The starting design is an 87-residue minibinder that lays its second and third helices against its target, a nucleotidyltransferase domain-containing protein from Gammaproteobacteria.

Target sequence: MNNFEIRTGLKDRHHRQLIQILTQTKHLDGALLFGSRAIGTYKDSSDIDIALEGNDLGINDLASVIDQLDQTTIPYKVDVLIKHQIENPDLIDHIEKHGIRLL

Starting binder sequence: GPLSEEDLEDLEELIEELDELDADLSAAIAAGDSAAIDEIYQRFRAVRRRERRLGVSSEELRRKRDKLRMPVYAEYHKVKAKLLKNQ

Modelled complex:
Amino acid sequence: MNNFEIRTGLKDRHHRQLIQILTQTKHLDGALLFGSRAIGTYKDSSDIDIALEGNDLGINDLASVIDQLDQTTIPYKVDVLIKHQIENPDLIDHIEKHGIRLL
Amino acid sequence: GPLSEEDLEDLEELIEELDELDADLSAAIAAGDSAAIDEIYQRFRAVRRRERRLGVSSEELRRKRDKLRMPVYAEYHKVKAKLLKNQ
Repeated sequence: MNNFEIRTGLKDRHHRQLIQILTQTKHLDGALLFGSRAIGTYKDSSDIDIALEGNDLGINDLASVIDQLDQTTIPYKVDVLIKHQIENPDLIDHIEKHGIRLL
Repeated sequence: GPLSEEDLEDLEELIEELDELDADLSAAIAAGDSAAIDEIYQRFRAVRRRERRLGVSSEELRRKRDKLRMPVYAEYHKVKAKLLKNQ
């Protein structure tokens, strides 16, 4: 078990599947894990929350990521947001303070 | 291979669910019903998973699925972008 898995509870195989999808995503400049897995309050079945970075990201890129995630073995809900489209100021603050770099 | 009668029945069930999802999405948007949009998203993903398990498809199924894909994902993202940490 590596340090990232200990910190986030994300199994190594699911982490690799996420990175593979993210690195293939057009217009993606970066990605951050947030939510309970970023702050260490997760349970085994907790959501995986991901904020995508990229000025040119749009809903088509998001839809492609969601479609690819549905083809993985990840058993948990994966919520994906485009960071620059987030309107909730508390969520923006959370990501800035606690986000863990995926890419 | 050719479609069996069971395959045709399974495809028709998926098409009917997509029609229901289309109507439910329109209603949820009109009502501003965030919980309904979350449920519609999960139901749409379930249709996608069942289609993959079935291993067959049809032009009608693909057309209806493709029609809903972008609207469903866009509405779900709007809900999550506004409400995520408080649910």

Both binder helices meet a target helix that offers nonpolar side chains (Ile59, Leu62, Ala63, Ile66) beside acidic ones (Asp67, Asp70). The third helix continues past a target strand running from Asp79 to Ile82, and the binder's tail ends near the target's Asn88 and Leu91. All structures here are computed, and each mutation's effect is inferred from how a structure predictor scores the interface, not from measurement. Each variant is made from, and compared with, the best design so far.

The first variant carries Lys85Gln in the binder's tail loop, where the lysine only grazes the target's Asp90 and Leu91. Predicted affinity is essentially unchanged, so the starting design stays. The glutamine finds no steady partner, although the binder's Lys80 now packs against the target's Asp79. The original lysine probably contributes little from this peripheral spot.

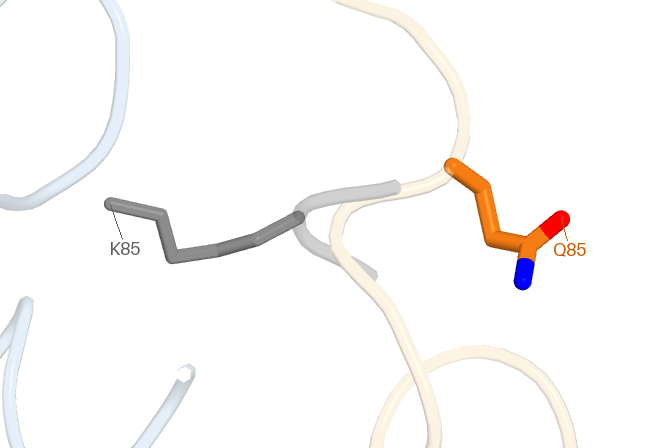
Lys85Gln, with the old binder laid onto the new pose and no target residue near enough to draw; close-ups show the old side chain in gray, the new in orange and target residues in blue. Each close-up shows one of several predicted models, with close polar atoms joined by dashes; the text follows the consensus of the predictions, so the two can differ.

Arg45Glu alters a second-helix arginine that lies against the target's Asp70 and forms a salt bridge with it. The mutation is predicted to diminish binding greatly and is dropped. The complex can no longer be modelled with confidence, so there are no new contacts to read. A likely cause is repulsion from placing one carboxylate directly opposite another.

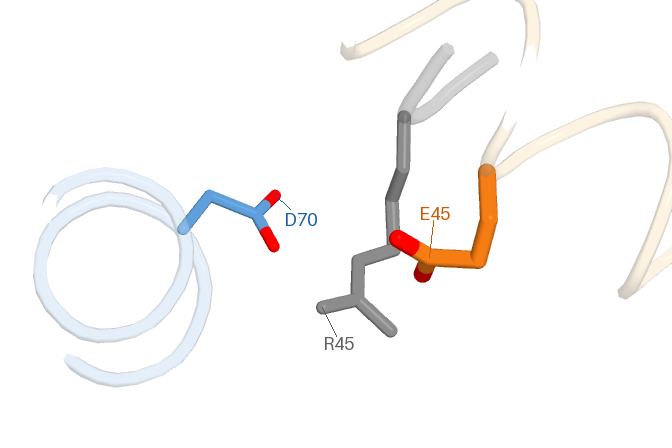
Arg45Glu laid onto the earlier design's pose, beside the target's Asp70.

In the third helix, Tyr73Arg replaces a ring that rests on the target's Ala63 and Ile66 while its hydroxyl hydrogen-bonds to Asp67. Predicted affinity falls steeply, and the tyrosine stays. No reliable pose emerges. Arginine could in principle pair with an aspartate, but its flexible, charged side chain is presumably a poor substitute for a flat ring covering nonpolar surface.

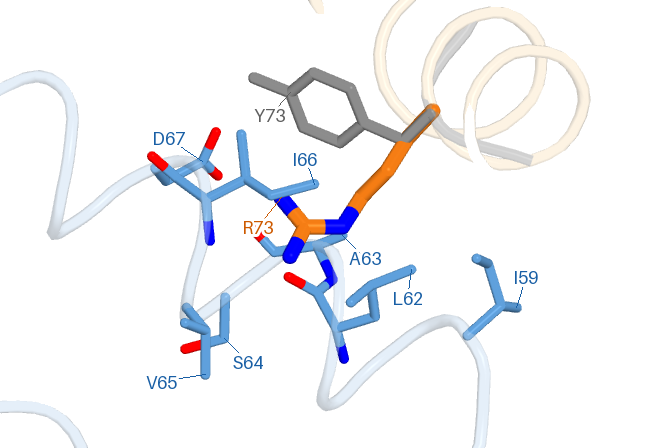
Tyr73Arg laid onto the earlier design's pose, with target residues including Ala63, Ile66 and Asp67.

Ala74Trp puts the largest side chain at the next position, where a methyl group touches the target's Ile59. The score does not clearly separate this variant from the starting design, so alanine is retained. Tryptophan contacts the same isoleucine and gains no other partner, which suggests that there is room for bulk here but little to gain from it.

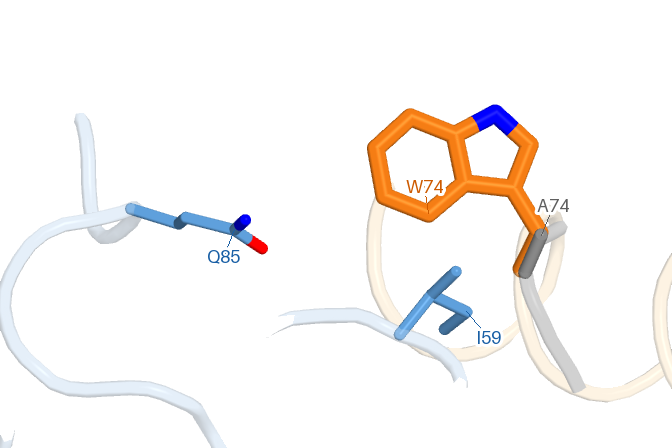
Ala74Trp with the target's Ile59 and Gln85.

Met70Leu changes a third-helix residue that packs against the target's Ile59 and Asn60. It is predicted to boost binding, and the variant becomes the best design so far. Leucine keeps the same partners. In the binder's tail, Leu83 gains a backbone hydrogen bond to the target's Asn88, while Leu84 slips off the target's Leu91. Leucine has fewer rotatable bonds than methionine and suits a helix well, so it may cover this patch at a lower cost in flexibility.

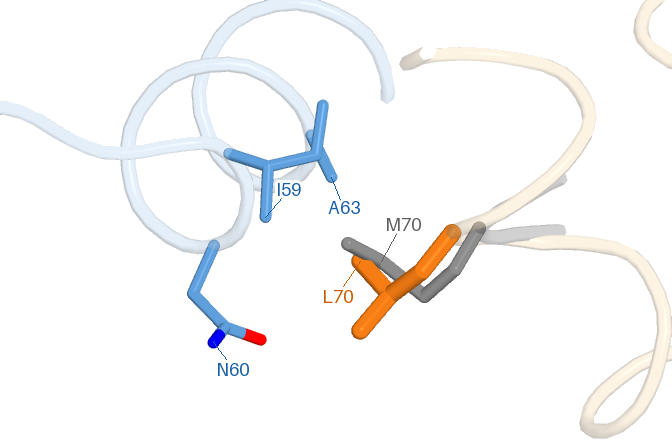
Met70Leu with the target's Ile59, Asn60 and Ala63.

With that leucine in place, Ala74Lys swaps the small side chain touching the target's Ile59 for a long, charged one. Predicted affinity holds level, and the mutation is not kept. Lysine still lies against Ile59, plausibly through its hydrocarbon stem. The backbone hydrogen bond from the binder's Leu83 to the target's Asn88 disappears without evident cost.

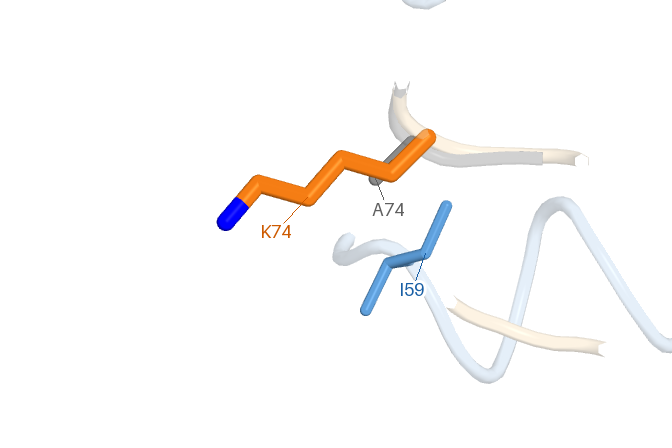
Ala74Lys beside the target's Ile59.

Tyr73Pro removes the ring that covers the target's Ala63 and Ile66, along with its hydrogen bond to Asp67. This variant is far inferior by the score and is set aside. The binder cannot be placed confidently on the target. Proline can supply neither the broad packing nor the hydroxyl, and because it lacks a backbone amide hydrogen it may also distort the third helix.

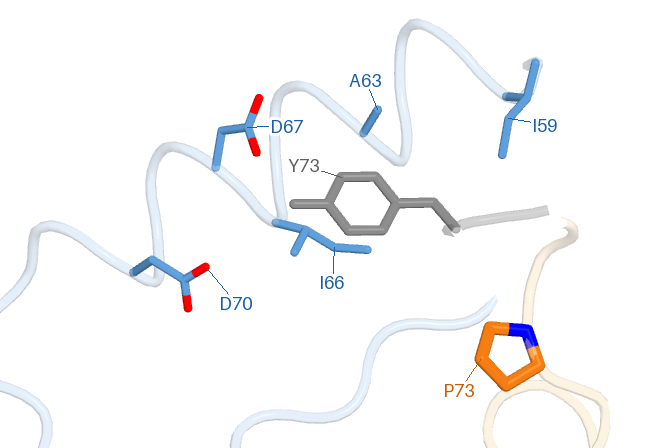
Tyr73Pro laid onto the earlier design's pose, near the target's Ile59, Ala63, Ile66, Asp67 and Asp70.

Leu70Val shortens the binder side chain that sits against the target's Ile59 and Asn60. Predicted affinity falls, so leucine remains. Valine hardly reaches either residue, and a new contact between the binder's His77 and the target's Ile59 does not make up the difference. Reach seems to matter here, and valine's branching at the beta carbon, next to the backbone, is also less favorable in a helix.

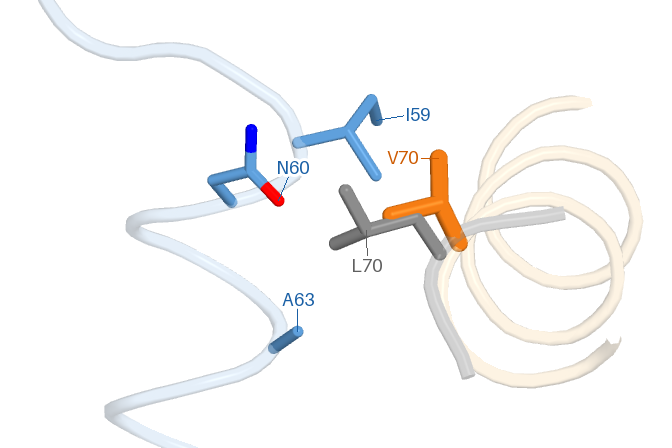
Leu70Val with the target's Ile59, Asn60 and Ala63.

Further along the third helix, His77Lys replaces a histidine that nestles among the target's Leu62, Leu81 and Gln85 and hydrogen-bonds to the backbone of Ile82. The change is predicted to diminish binding sharply and is discarded. Lysine still touches Leu62 and Gln85, and hydrogen-bonds to the latter, but loses Leu81 and the Ile82 backbone. The binder's Leu83 also lets go of the target's Asn88. A compact ring that both packs and bonds to the strand appears hard to imitate with a flexible chain.

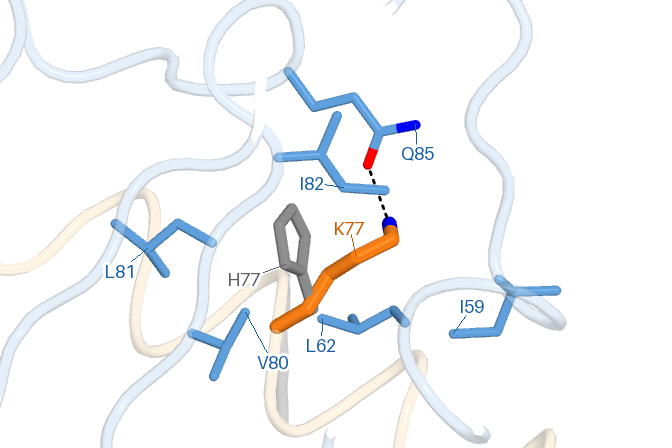
His77Lys among target residues including Leu62, Leu81, Ile82 and Gln85.

Leu84Phe lies in the tail loop, where leucine now makes only glancing contact with the target's Asn88. Predicted affinity rises, making this the best design so far. Phenylalanine settles against the target's Asp90, Leu91 and His94, although the binder's Leu83 loses its backbone hydrogen bond to Asn88. The broad ring probably anchors a loosely held tail on a target helix that leucine was not using steadily.

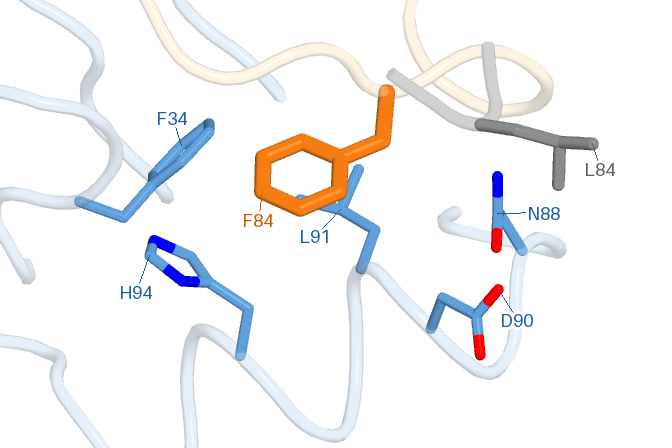
Leu84Phe, with the old binder laid onto the new pose, near the target's Phe34, Asn88, Asp90, Leu91 and His94.

Tyr73Arg returns, now in a binder carrying Leu70 and Phe84, whose tyrosine still contacts the target's Ala63, Ile66 and Asp67. By the score the variant is greatly inferior, and it is dropped. Its pose is again uncertain, which suggests that the added packing at the tail cannot compensate for losing this central ring.

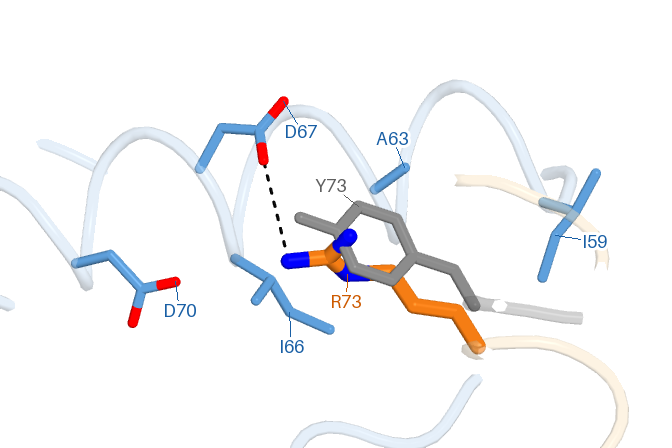
Tyr73Arg with the target's Ile59, Ala63, Ile66, Asp67 and Asp70.

Ala74Lys is also repeated on this background, at the alanine beside the target's Ile59. It makes no appreciable difference to predicted binding, and alanine stays. Lysine keeps the Ile59 contact while the binder's Leu70 loses it, and a hydrogen bond between the backbones of the binder's Ala81 and the target's Asn88 also goes. The contacts do not explain why these losses cost so little.

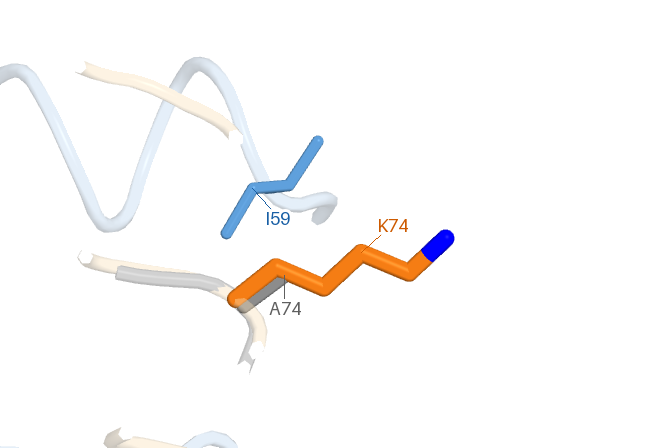
Ala74Lys next to the target's Ile59.

Ala74Ile places a branched, nonpolar side chain at the same site facing the target's Ile59. This mutation is predicted to diminish binding and is left behind. The new isoleucine touches Ile59, while the binder's Leu70 parts from the target's Asn60 and the binder's Lys80 gains packing against the target's Asp79. Since tryptophan and lysine are tolerated, size alone is an unlikely cause. Beta branching may strain the helix or nudge its neighbors.

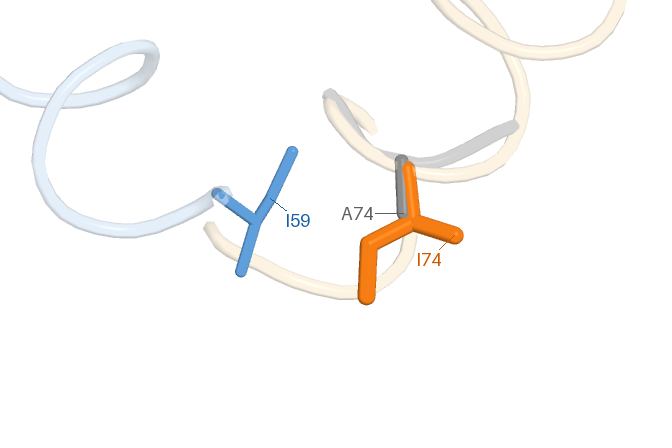
Ala74Ile beside the target's Ile59.

Back in the second helix, Gln42Asp changes a glutamine that just brushes the target's Lys77. The variant is superior by the score and takes over as the best design so far. Aspartate forms a salt bridge with that lysine, the likely source of the gain. Although much of this target face is acidic, the charge that suits a position depends on its immediate neighbor.

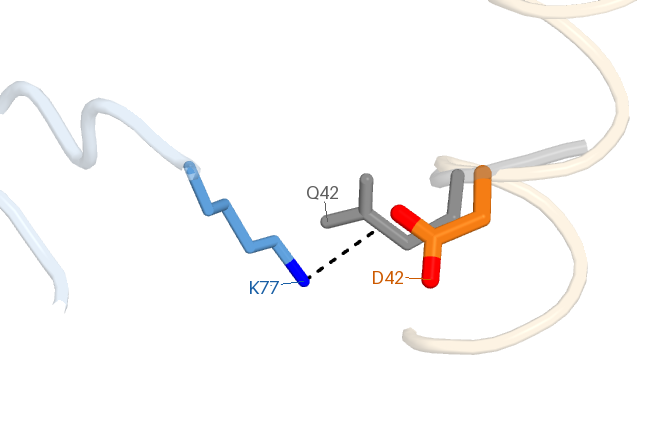
Gln42Asp with the target's Lys77.

One turn along, Arg45Leu removes the arginine that packs against the target's Asp70 and pairs with its charge. Predicted affinity rises, and the mutation is carried forward. Leucine itself only skims the target's Ile66 and Asp70, but the binder's Arg49 now packs against Asp70 and the binder's Arg52 forms a salt bridge with it. The binder's Arg69 and Leu70 lose packing with the target's Ala63 and Asn60, respectively. Nearby arginines can apparently take over at Asp70, so the earlier glutamate probably suffers more from its negative charge than from the missing arginine.

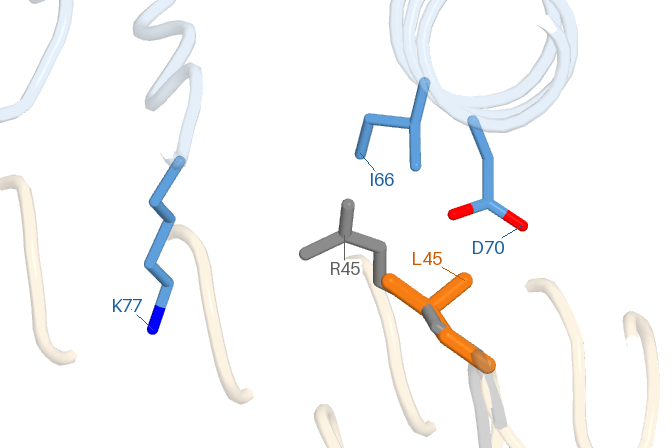
Arg45Leu with the target's Ile66, Asp70 and Lys77.

His77Phe exchanges one ring for another where histidine contacts the target's Leu62, Leu81 and Gln85 and bonds to the Ile82 backbone. Predicted affinity falls a long way, so histidine is kept. Phenylalanine packs against all these residues but cannot make the hydrogen bond. Contacts gained elsewhere, from the binder's Asp38, Arg69 and Lys80 to the target's Lys77, Ala63 and Asp79 respectively, do not rescue it. Covering a polar backbone group without offering it a partner is probably costly.

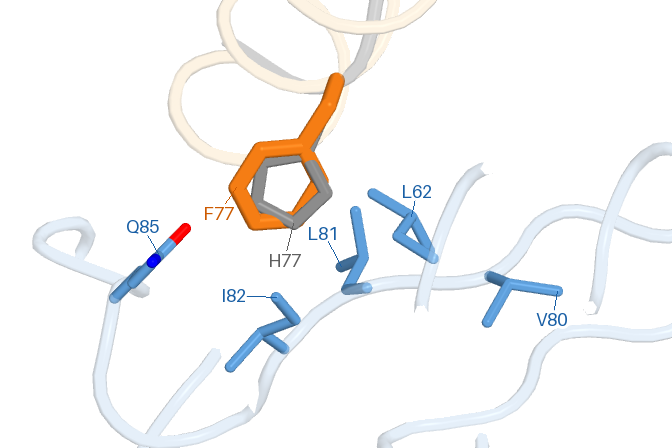
His77Phe among the target's Leu62, Val80, Leu81, Ile82 and Gln85.

His77Leu substitutes an aliphatic side chain for the same histidine, with its packing and its bond to the target's strand. The variant is inferior by the score and is not adopted. Leucine holds on to the target's Leu62 and Leu81 but loses Gln85 and the Ile82 hydrogen bond. The penalty is milder than with lysine or phenylalanine, perhaps because leucine neither brings a charge into the pocket nor crowds the unpaired backbone.

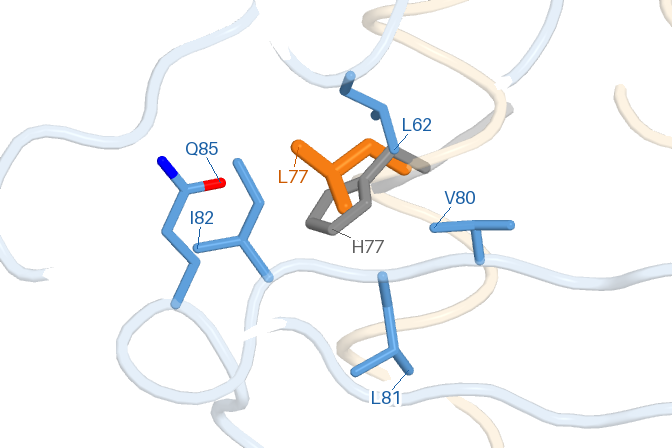
His77Leu among the target's Leu62, Val80, Leu81, Ile82 and Gln85.

Near the end of the third helix, Lys80His replaces a lysine that forms a salt bridge with the target's Asp79. Predicted binding is about the same, and lysine stays. Histidine gives up the bridge and only lightly touches the target's Leu81 and Leu91. Meanwhile the binder's Lys85 pairs with the target's Asp47. Either this offsets the loss, or the original bridge is worth little.

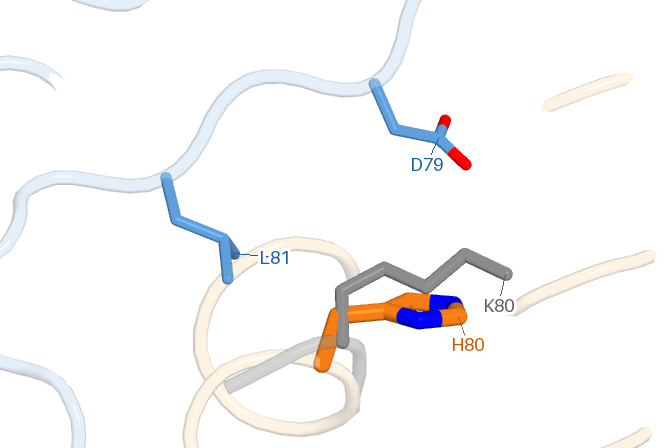
Lys80His with the target's Asp79 and Leu81.

Lys80Gly removes the side chain that pairs with the target's Asp79 altogether. The variant comes out level by the score, leaving the best design so far in place. Glycine has only marginal contact with the target's Leu81 and Leu91, and no replacement bridge appears. This supports the idea that the lysine's salt bridge adds little, as is common when water competes for both charges.

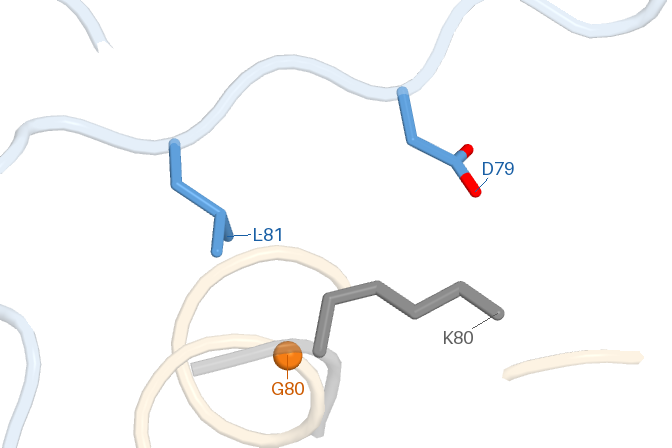
Lys80Gly with the target's Asp79 and Leu81.

The best design overall combines Met70Leu, Leu84Phe, Gln42Asp and Arg45Leu. It is far superior to the starting design by the score, and its interface is predicted with confidence.

Final binder sequence: GPLSEEDLEDLEELIEELDELDADLSAAIAAGDSAAIDEIYDRFLAVRRRERRLGVSSEELRRKRDKLRLPVYAEYHKVKAKLFKNQ

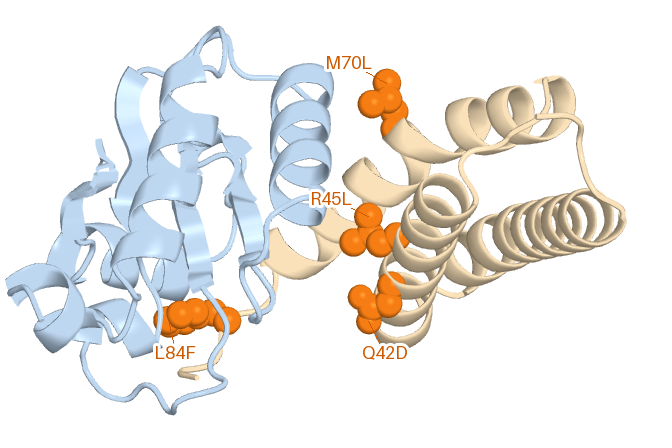
The whole final complex, with the target in pale blue, the binder in pale orange and the side chains that differ from the start as orange spheres.

Against this target, the predictions favor a binder built around rings that both pack and hydrogen-bond. The binder's Tyr73 covers the target's Ala63 and Ile66 while bonding to Asp67, and its His77 fits among the target's Leu62, Leu81 and Gln85 while bonding to the Ile82 backbone. Every replacement tried at either position lowers predicted affinity. On the flanks, the predictions prefer leucine at binder position 70, against the target's Ile59, and phenylalanine at binder position 84, against the target's Asp90, Leu91 and His94.

Charge is best matched locally. The favored design sets its Asp42 opposite the target's Lys77, its Arg48 and Arg69 opposite the target's Asp67, and its Arg49 and Arg52 opposite the target's Asp70, with a neutral leucine at binder position 45. Binder positions 80 and 85 are indifferent to the changes tried, and position 74 accepts alanine, lysine or tryptophan. Within the binder, the predictions argue against an acid at 45, arginine or proline at 73, beta-branched residues at 70 and 74, and side chains at 77 that give up the hydrogen bond to the target's strand.